# Nanobody designs against a DUF6894 domain-containing protein

The target is a DUF6894 domain-containing protein from Hyphomicrobiales.

Target sequence: MPRYFVDTDDGTTSVVDREGFEFADPGAARNAAIRALRDMAADSLPDGTSRTFRVAVRANARTLLYSATLIFEGHWEKGLPGAGN

Starting nanobody, numbered sequentially like the target: QVQLQESGGGLVQAGGSLRLSCAASERNIRRYSFGWFRQGPGKEREFAAAITAYLGPTYYADSVKGRFTISRDNDKNTVYLQMNSLKPDDTAVYYCAAARYGSSSDYNFESEYDYWGQGTQVTVSS

Co-folded model of the target and the binder:
């Protein structure tokens, strides 16, 4: 099976995949990356702050096949809570 | 802080099977990588199996490939090691270990894991 590399970023920490994963095709690798993106967002978003999540699928160190970004922006209306918002 | 507790160890005849469990105190274990390590009598502790955070691919030491299966149940906050076709050389204390998402991808090194269980004894008789 072909080997693909899936990098992740949960908005605070980036992880570069050096080992890779075997997938049947690049679509399978993309689907796994999207699931990881969803799960990272689900784990982090309950805190309510704006955050950017990223995933990338590479065929090797230099070849990017797929990338996805999930951006969450949240704001209290009427200025609550906190003066800095 | 993750607290880990292994169970399921015991005495088994060669060719038999055991399933080890590693219960985690933390909810949402998908954000952690988990490893199983083992220490036989008079030997250094060695890597057996790992499962990574979020993506969940698994890795095995050559000595256990095809016989051991690591898995996790995120709803029960538990990691398992299914051990089949057990041999006397599999006799060891088995330790569960965990590392947060974002630690090194070097799943087979003890230094990459921040949290450790107390271990469970597996004894395989002839």
């Amino acid at each position: 099976m072909p080997r693909y590399f899936v990098d992740t970023d949960d908005g605070t920490t980036s992880v570069v995949d050096r080992e890779g994963f075997e997938f049947a095709d690049p679509g399978a690798a993309r689907n796994a990356a999207i699931r990881a993106l969803r799960d990272m967002a689900a784990d982090s978003l309950p805190d309510g702050t704006s955050r950017t999540f990223r995933v990338a699928v590479r065929a090797n160190a230099r070849t990017l096949l797929y990338s996805a970004t999930l951006i969450f922006e949240g704001h209290w209306e009427k200025g609550l809570p906190g003066a800095g918002n | 802080q993750v607290q880990l507790q292994e169970s399921g160890g015991g005495l088994v005849q060669a060719g038999g099977s055991l399933r080890l469990s590693c219960a985690a105190s933390e909810r949402n274990i998908r954000r952690y990588s988990f490893g199983w390590f083992r220490q036989g009598p008079g030997k250094e502790r060695e890597f057996a199996a790992a499962i990574t955070a979020y993506l969940g691919p698994t890795y095995y030491a050559d000595s256990v490939k095809g016989r051991f299966t690591i898995s996790r149940d995120n709803d029960k906050n538990t990691v398992y090691l299914q051990m089949n076709s057990l041999k006397p050389d599999d006799t060891a204390v088995y330790y569960c270990a965990a590392a947060r998402y974002g630690s090194s991808s070097d799943y087979n090194f003890e230094s990459e894991y921040d949290y450790w269980g107390q271990g469970t004894q597996v004894t395989v008789s002839s």

All structures and outcomes here are computed predictions, and none has been checked by experiment.

## The binder loops around target Asp43 and Phe21

Design 1 makes the edit Y107P in CDR3, where the binder's tyrosine only grazes target Glu19. Computed binding goes up, and this design becomes the current lead. Pro107 has no lasting contact with the target, so any benefit is probably indirect, perhaps a stiffer loop.

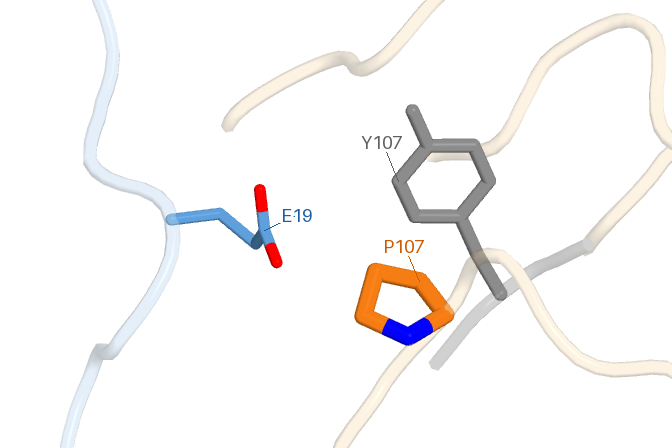
Y107P near target Glu19, with the old side chain in gray, the new one in orange and target residues in blue. Dashes in these pictures mark polar contacts in a single prediction; some don't hold up in repeat predictions, and the text doesn't count them.

Design 2 combines N28Y in CDR1 with Y54M in CDR2. The binder's Asn28 and Tyr54 both hydrogen-bond to target Asp43, and Tyr54 also lies against helical Ala36, Asp39 and Met40. The modelled interface deteriorates sharply, leaving no reliable pose. Losing two hydrogen bonds to one carboxylate is a plausible cause, though the edits cannot be separated.

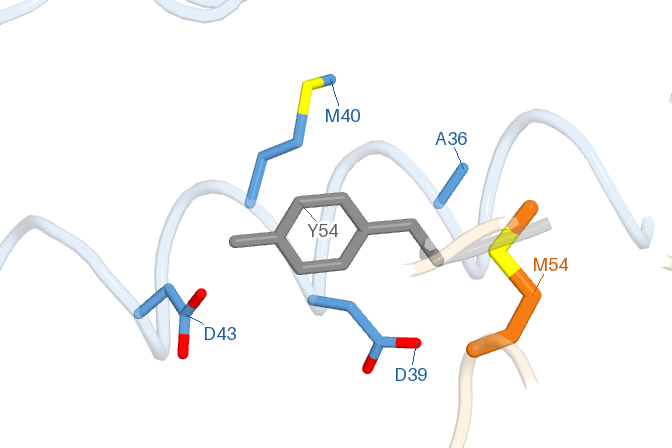
Y54M beside target Ala36, Asp39, Met40 and Asp43.

Design 3 alters CDR2 with L55V and P57K. The binder's Leu55 touches target Val6, Phe21 and Ala36, while Pro57 rests on Phe21. The pair is expected to help, and both edits enter the current lead. Val55 keeps only the Val6 contact, whereas Lys57 stays against Phe21 and adds a salt bridge to target Asp17. Binder Tyr101 also gains a hydrogen bond to the backbone of target Thr13. Lysine seems suited to this site, offering hydrocarbon to the ring and charge to the acid, but either edit could contribute.

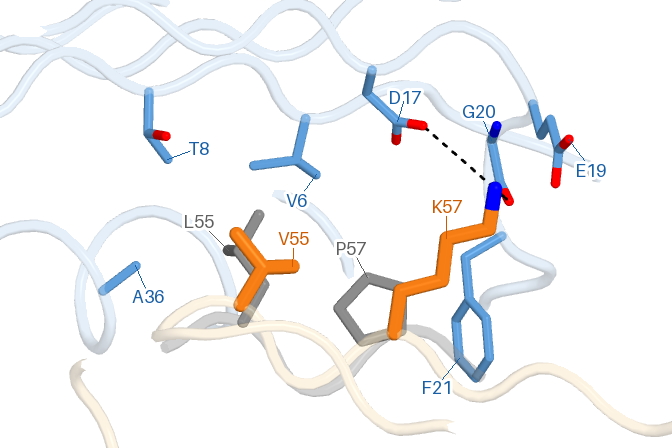
L55V and P57K near target Val6, Asp17, Phe21 and Ala36.

Design 4 introduces Y54F and K57R, replacing the binder tyrosine that hydrogen-bonds to target Asp43 and the lysine that pairs with Asp17. Computed binding drops steeply, and the nanobody cannot be placed with confidence. Phenylalanine lacks the hydroxyl, which may account for the loss, although the bulkier arginine could share responsibility.

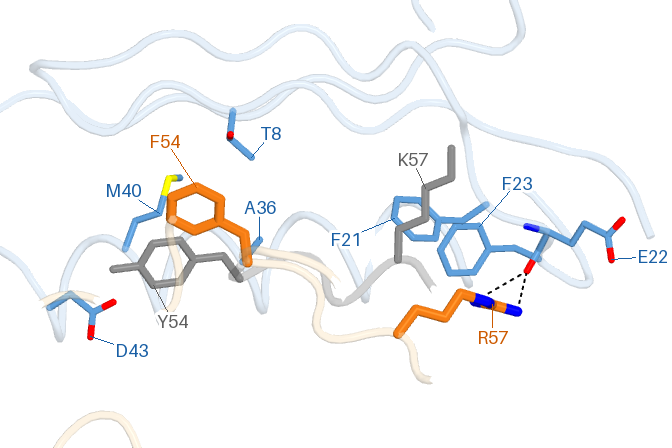
Y54F and K57R with target Phe21, Ala36, Met40 and Asp43.

Design 5 joins N28Y to K57R. In the current lead, Asn28 hydrogen-bonds to target Asp43, and Lys57 contacts Asp17 and Phe21. These edits are expected to hurt. Tyr28 touches Asp43 without the hydrogen bond, and binder Tyr54 loses its contact with target Ala36. Arg57 keeps the salt bridge and reaches the backbone of target Gly20, but also approaches the positive target Arg3. The repulsion and lost contacts may outweigh the additions, which include a hydrogen bond from binder Arg31 to the Asp43 backbone.

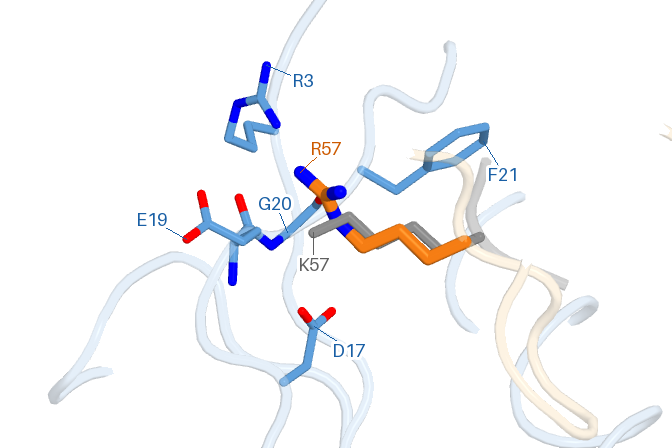
K57R among target Arg3, Asp17, Glu19, Gly20 and Phe21.

## The contacts with the target's strands

Design 6 carries only V55A, shortening the binder side chain that meets target Val6 on a strand. The modelled interface deteriorates severely, and no dependable pose remains. Since both leucine and valine support a modelled complex, alanine is probably too small to fill this hydrophobic site.

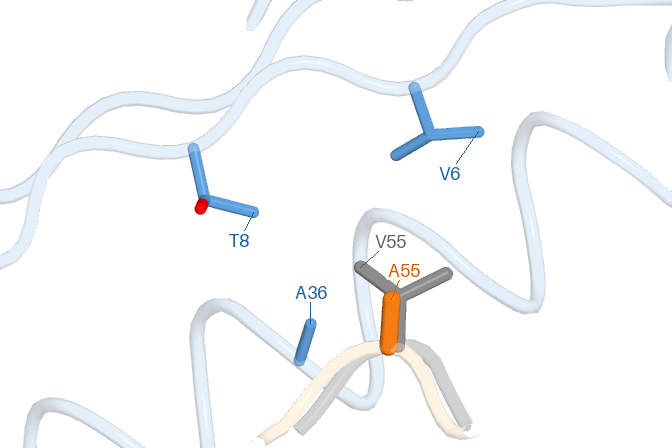
V55A, laid onto the earlier design's pose, near target Val6, Thr8 and Ala36.

Design 7 changes CDR3 with Y101W and G102F. The binder's Tyr101 hydrogen-bonds to the side chain of target Thr8 and the backbones of Thr8 and Thr13, and also touches Asp10, Val15 and Met40. Gly102 only skims Thr13 and Val15. Computed binding falls a long way, with no credible placement of the binder. Tryptophan presumably cannot reproduce the tyrosine's hydrogen bonds, and a ring in place of glycine may crowd the loop.

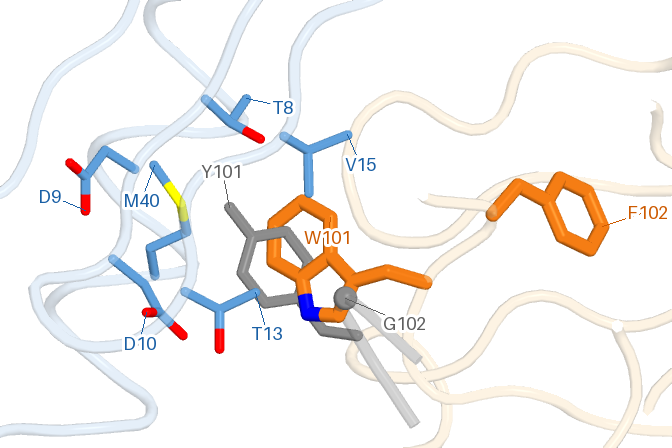
Y101W and G102F near target Thr8, Asp10, Thr13, Val15 and Met40.

In design 8, Y54R and Y101F replace two binder tyrosines, one hydrogen-bonded to target Asp43 and the other to Thr8 and Thr13. The combination is expected to hurt greatly, and the pose becomes uncertain. Arginine's charge might suit the acidic helix, but it lacks the aromatic ring, while phenylalanine lacks the hydroxyl. Either loss could be responsible.

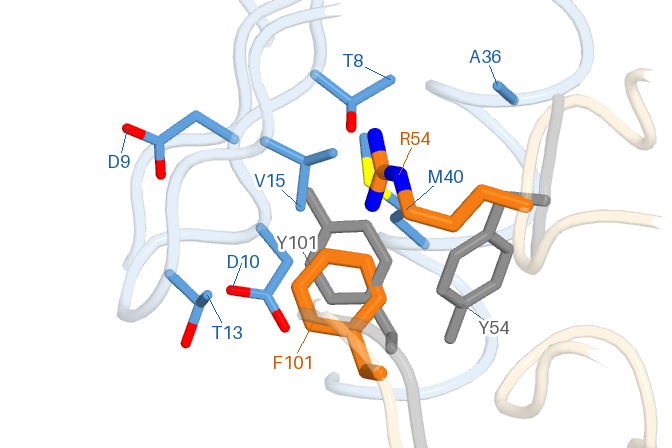
Y101F and Y54R, laid onto the earlier design's pose, near target Thr8, Thr13, Ala36 and Met40.

## CDR1 and the acidic helix

Design 9 pairs R30S with K57R. The binder's Arg30 forms salt bridges with target Asp39 and Asp43, and Lys57 forms one with Asp17. The modelled interface deteriorates markedly. Ser30 hardly reaches Asp39, although binder Arg31 now pairs with Asp43. Arg57 switches to target Glu19 and again sits near Arg3. Less positive charge facing the helix, together with that repulsion, may explain the result.

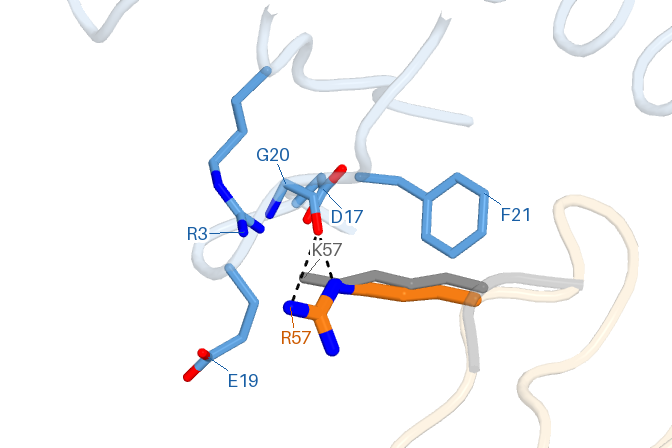
K57R with target Arg3, Asp17, Glu19, Gly20 and Phe21.

Design 10 makes R30S and P107L, replacing the binder arginine that bridges target Asp39 and Asp43 and a proline with no persistent target contact. Computed binding goes down heavily, and no trustworthy pose emerges. Nothing replaces the charge removed from CDR1, and CDR3 may also lose the proline's restraint.

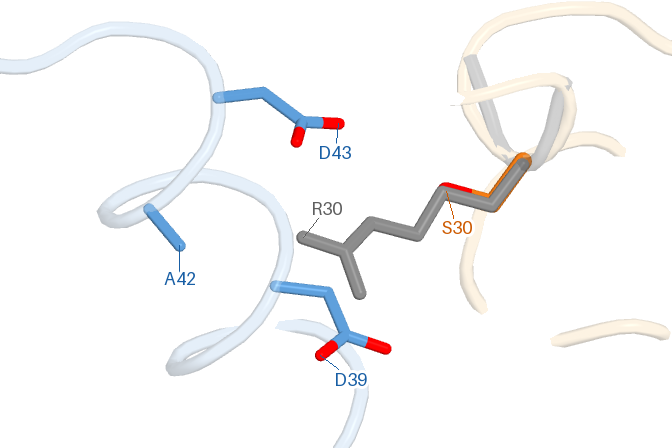
R30S, laid onto the earlier design's pose, near target Asp39, Ala42 and Asp43.

Design 11 edits CDR1 with N28Y and R31Q. The binder's Asn28 hydrogen-bonds to target Asp43, which Arg31 touches only lightly. A large deterioration follows in the modelled interface, and the nanobody adopts a different pose. Tyr28 now hydrogen-bonds to target Asp10 and lies on Thr13 and Val15, while Gln31 brushes Val15. The edits may weaken the loop's attraction to Asp43 enough to displace it.

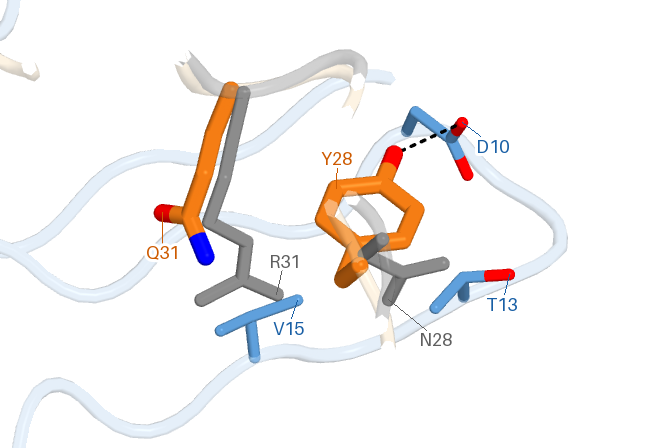
N28Y and R31Q near target Asp10, Thr13 and Val15, with the old binder laid onto the new pose.

Design 12 combines N28R and R30S, at the binder residues that hydrogen-bond to target Asp43 and form salt bridges with Asp39 and Asp43, respectively. The modelled interface improves, and both edits pass into the current lead. Arg28 lies against target Ala42 and Asp43, Ser30 makes only faint contact with the two aspartates, and binder Tyr59 eases off target Glu19. Unlike designs 9 and 10, this one relocates a positive charge within CDR1, which may be why it accommodates Ser30. The contacts alone do not explain the gain.

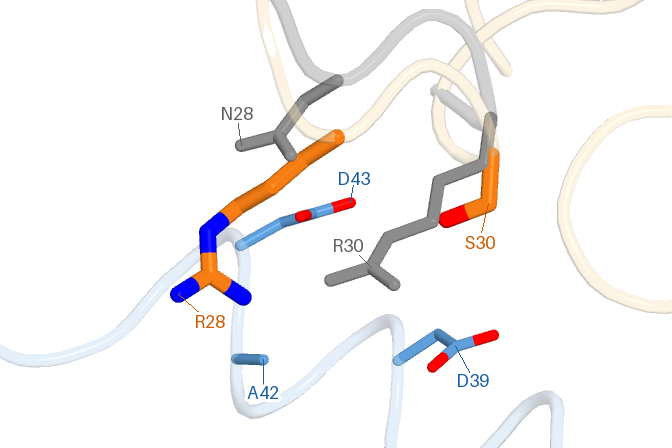
R30S and N28R beside target Asp39, Ala42 and Asp43.

## The strand contacts and the loop around target Glu19

Design 13 makes V55L and Y101A. The binder's Val55 touches target Val6, while Tyr101 hydrogen-bonds to Thr8 and Thr13 and contacts Asp10 and Val15. The pair is expected to hurt badly, and the model finds no convincing pose. Leu55 was tolerated in the starting design, so removing the tyrosine's ring and hydroxyl is the likelier cause.

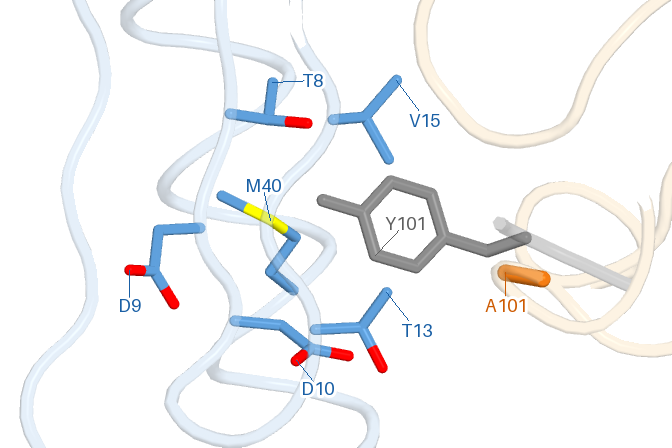
Y101A near target Thr8, Asp10, Thr13, Val15 and Met40.

Design 14 introduces S105D and D106K in CDR3. The binder's Ser105 has no stable target contact, and Asp106 lies near the similarly charged target Glu19. Computed binding stays about level, so the current lead is retained. Asp105 just grazes target Arg18, and Lys106 finds no lasting partner, suggesting that both lie at the interface's edge.

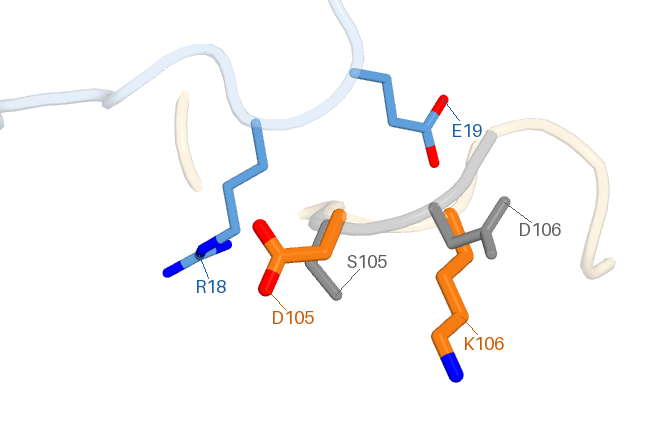
S105D and D106K near target Arg18 and Glu19.

Design 15 isolates D106K, reversing the binder charge beside target Glu19. The modelled interface is essentially no better or worse, and the edit is not kept. Lys106 again makes no consistent contact, although binder Tyr59 gains a hydrogen bond to Glu19. The original repulsion apparently costs little, perhaps because water screens it.

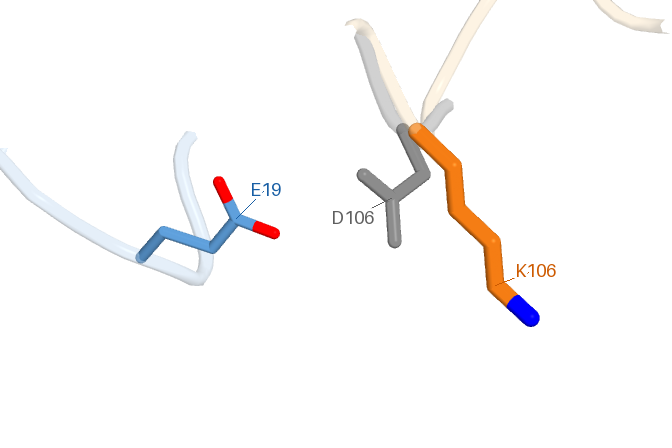
D106K near target Glu19.

Design 16 combines Y59E in CDR2 with S105D. The binder's Tyr59 lightly touches target Glu19 and Gly20, while Ser105 has no regular partner. The edits are expected neither to help nor to hurt appreciably, and are left behind. Glu59 puts a negative charge near Glu19, Asp105 stays clear of the target, and binder Arg28 gains a salt bridge to target Asp43. These effects may be small or may cancel.

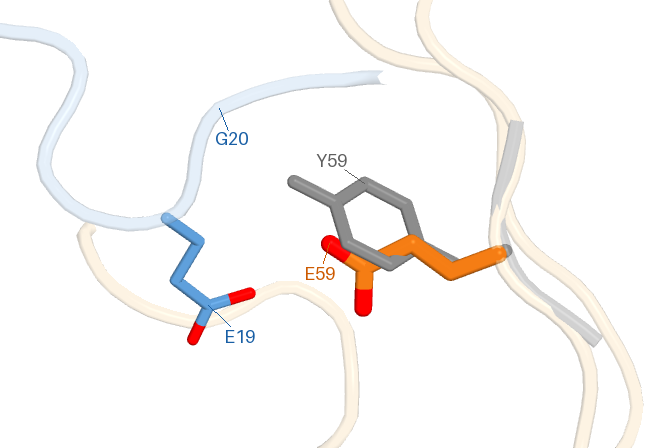
Y59E near target Glu19 and Gly20.

## The helix and the CDR3 edge

Design 17 makes the single edit R31E. In the current lead, the binder's Arg31 rests against target Asp43 and forms a salt bridge with it. Computed binding plunges, and the binder has no well-defined placement. Glutamate probably turns an attraction into a repulsion at a residue that several binder side chains engage.

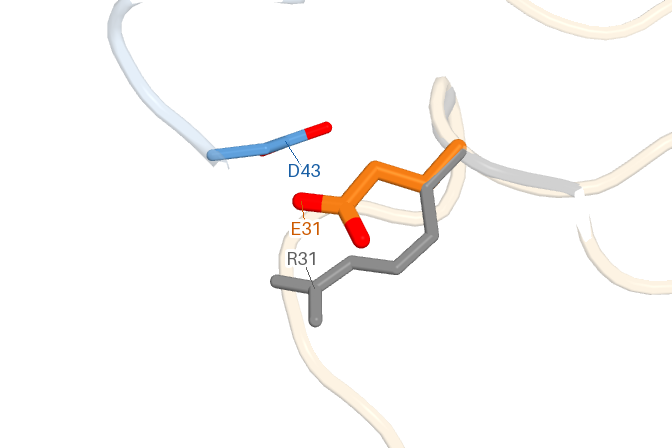
R31E, laid onto the earlier design's pose, beside target Asp43.

Design 18 carries S103G and S105D, at two CDR3 serines without sustained target contacts. Computed binding hardly moves, and neither edit is adopted. The new residues also stay clear of the target, which probably explains why this stretch tolerates them.

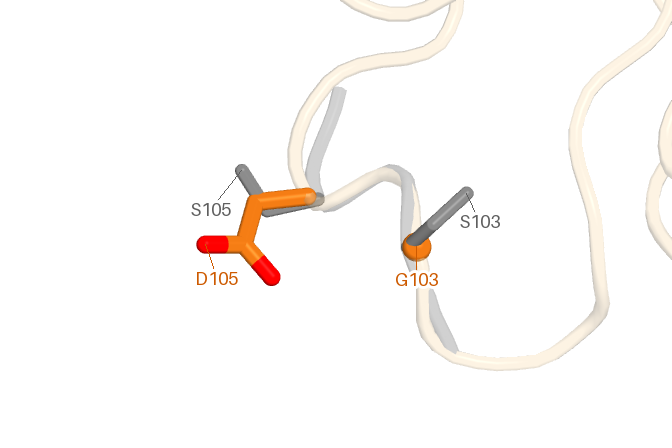
S103G and S105D, with no target residue close enough to be drawn.

Design 19 makes Y54L alone. The binder's tyrosine lies across target Ala36, Asp39, Met40 and Asp43 and hydrogen-bonds to the last. The modelled interface deteriorates drastically, without a reliable pose. Leucine is hydrophobic but offers neither the flat ring nor the hydroxyl. The paired designs containing methionine, phenylalanine or arginine here also suggest that this site needs both.

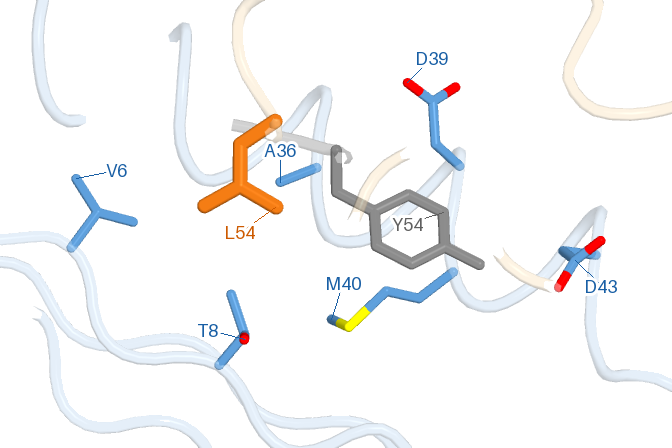
Y54L near target Ala36, Asp39, Met40 and Asp43.

## What the target wants from a binder

The best overall is design 12, which carries N28R, R30S, L55V, P57K and Y107P. Its interface is predicted with confidence, and its computed binding is far better than that of the starting nanobody.

Final sequence: QVQLQESGGGLVQAGGSLRLSCAASERRISRYSFGWFRQGPGKEREFAAAITAYVGKTYYADSVKGRFTISRDNDKNTVYLQMNSLKPDDTAVYYCAAARYGSSSDPNFESEYDYWGQGTQVTVSS

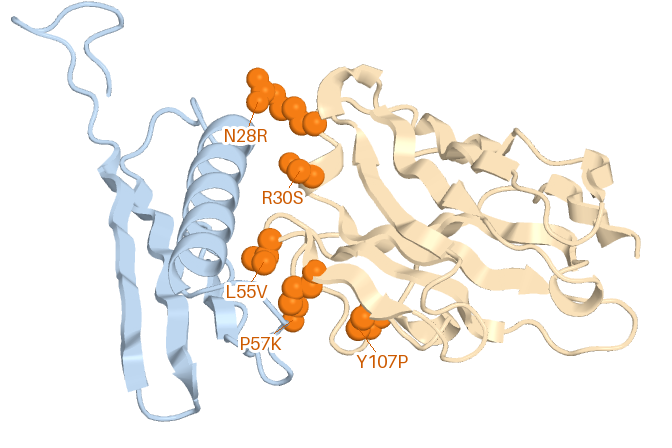
The whole final complex, with the target in pale blue, the binder in pale orange and side chains that differ from the start as orange spheres.

The predictions favor two binder tyrosines as anchors. Tyr54 covers the target helix and hydrogen-bonds to Asp43, while Tyr101 hydrogen-bonds to target Thr8 and Thr13. Every design replacing either does much worse in the models, although Tyr101 is only changed alongside other edits.

They also favor positive charge in CDR1 facing target Asp43, supplied by binder Arg28 and Arg31. Binder position 55 suits a branched hydrophobic side chain against target Val6, and position 57 suits lysine, which spans target Phe21 and Asp17. Proline is favored at binder position 107 despite having no lasting contact.

The predictions argue against glutamate at binder position 31, alanine at 55, and removing Arg30 without replacing its charge nearby. Tyrosine at 28 and arginine at 57 appear only in poorer designs, though neither is tested alone. The edits tried at binder positions 59, 103, 105 and 106 leave computed binding about the same.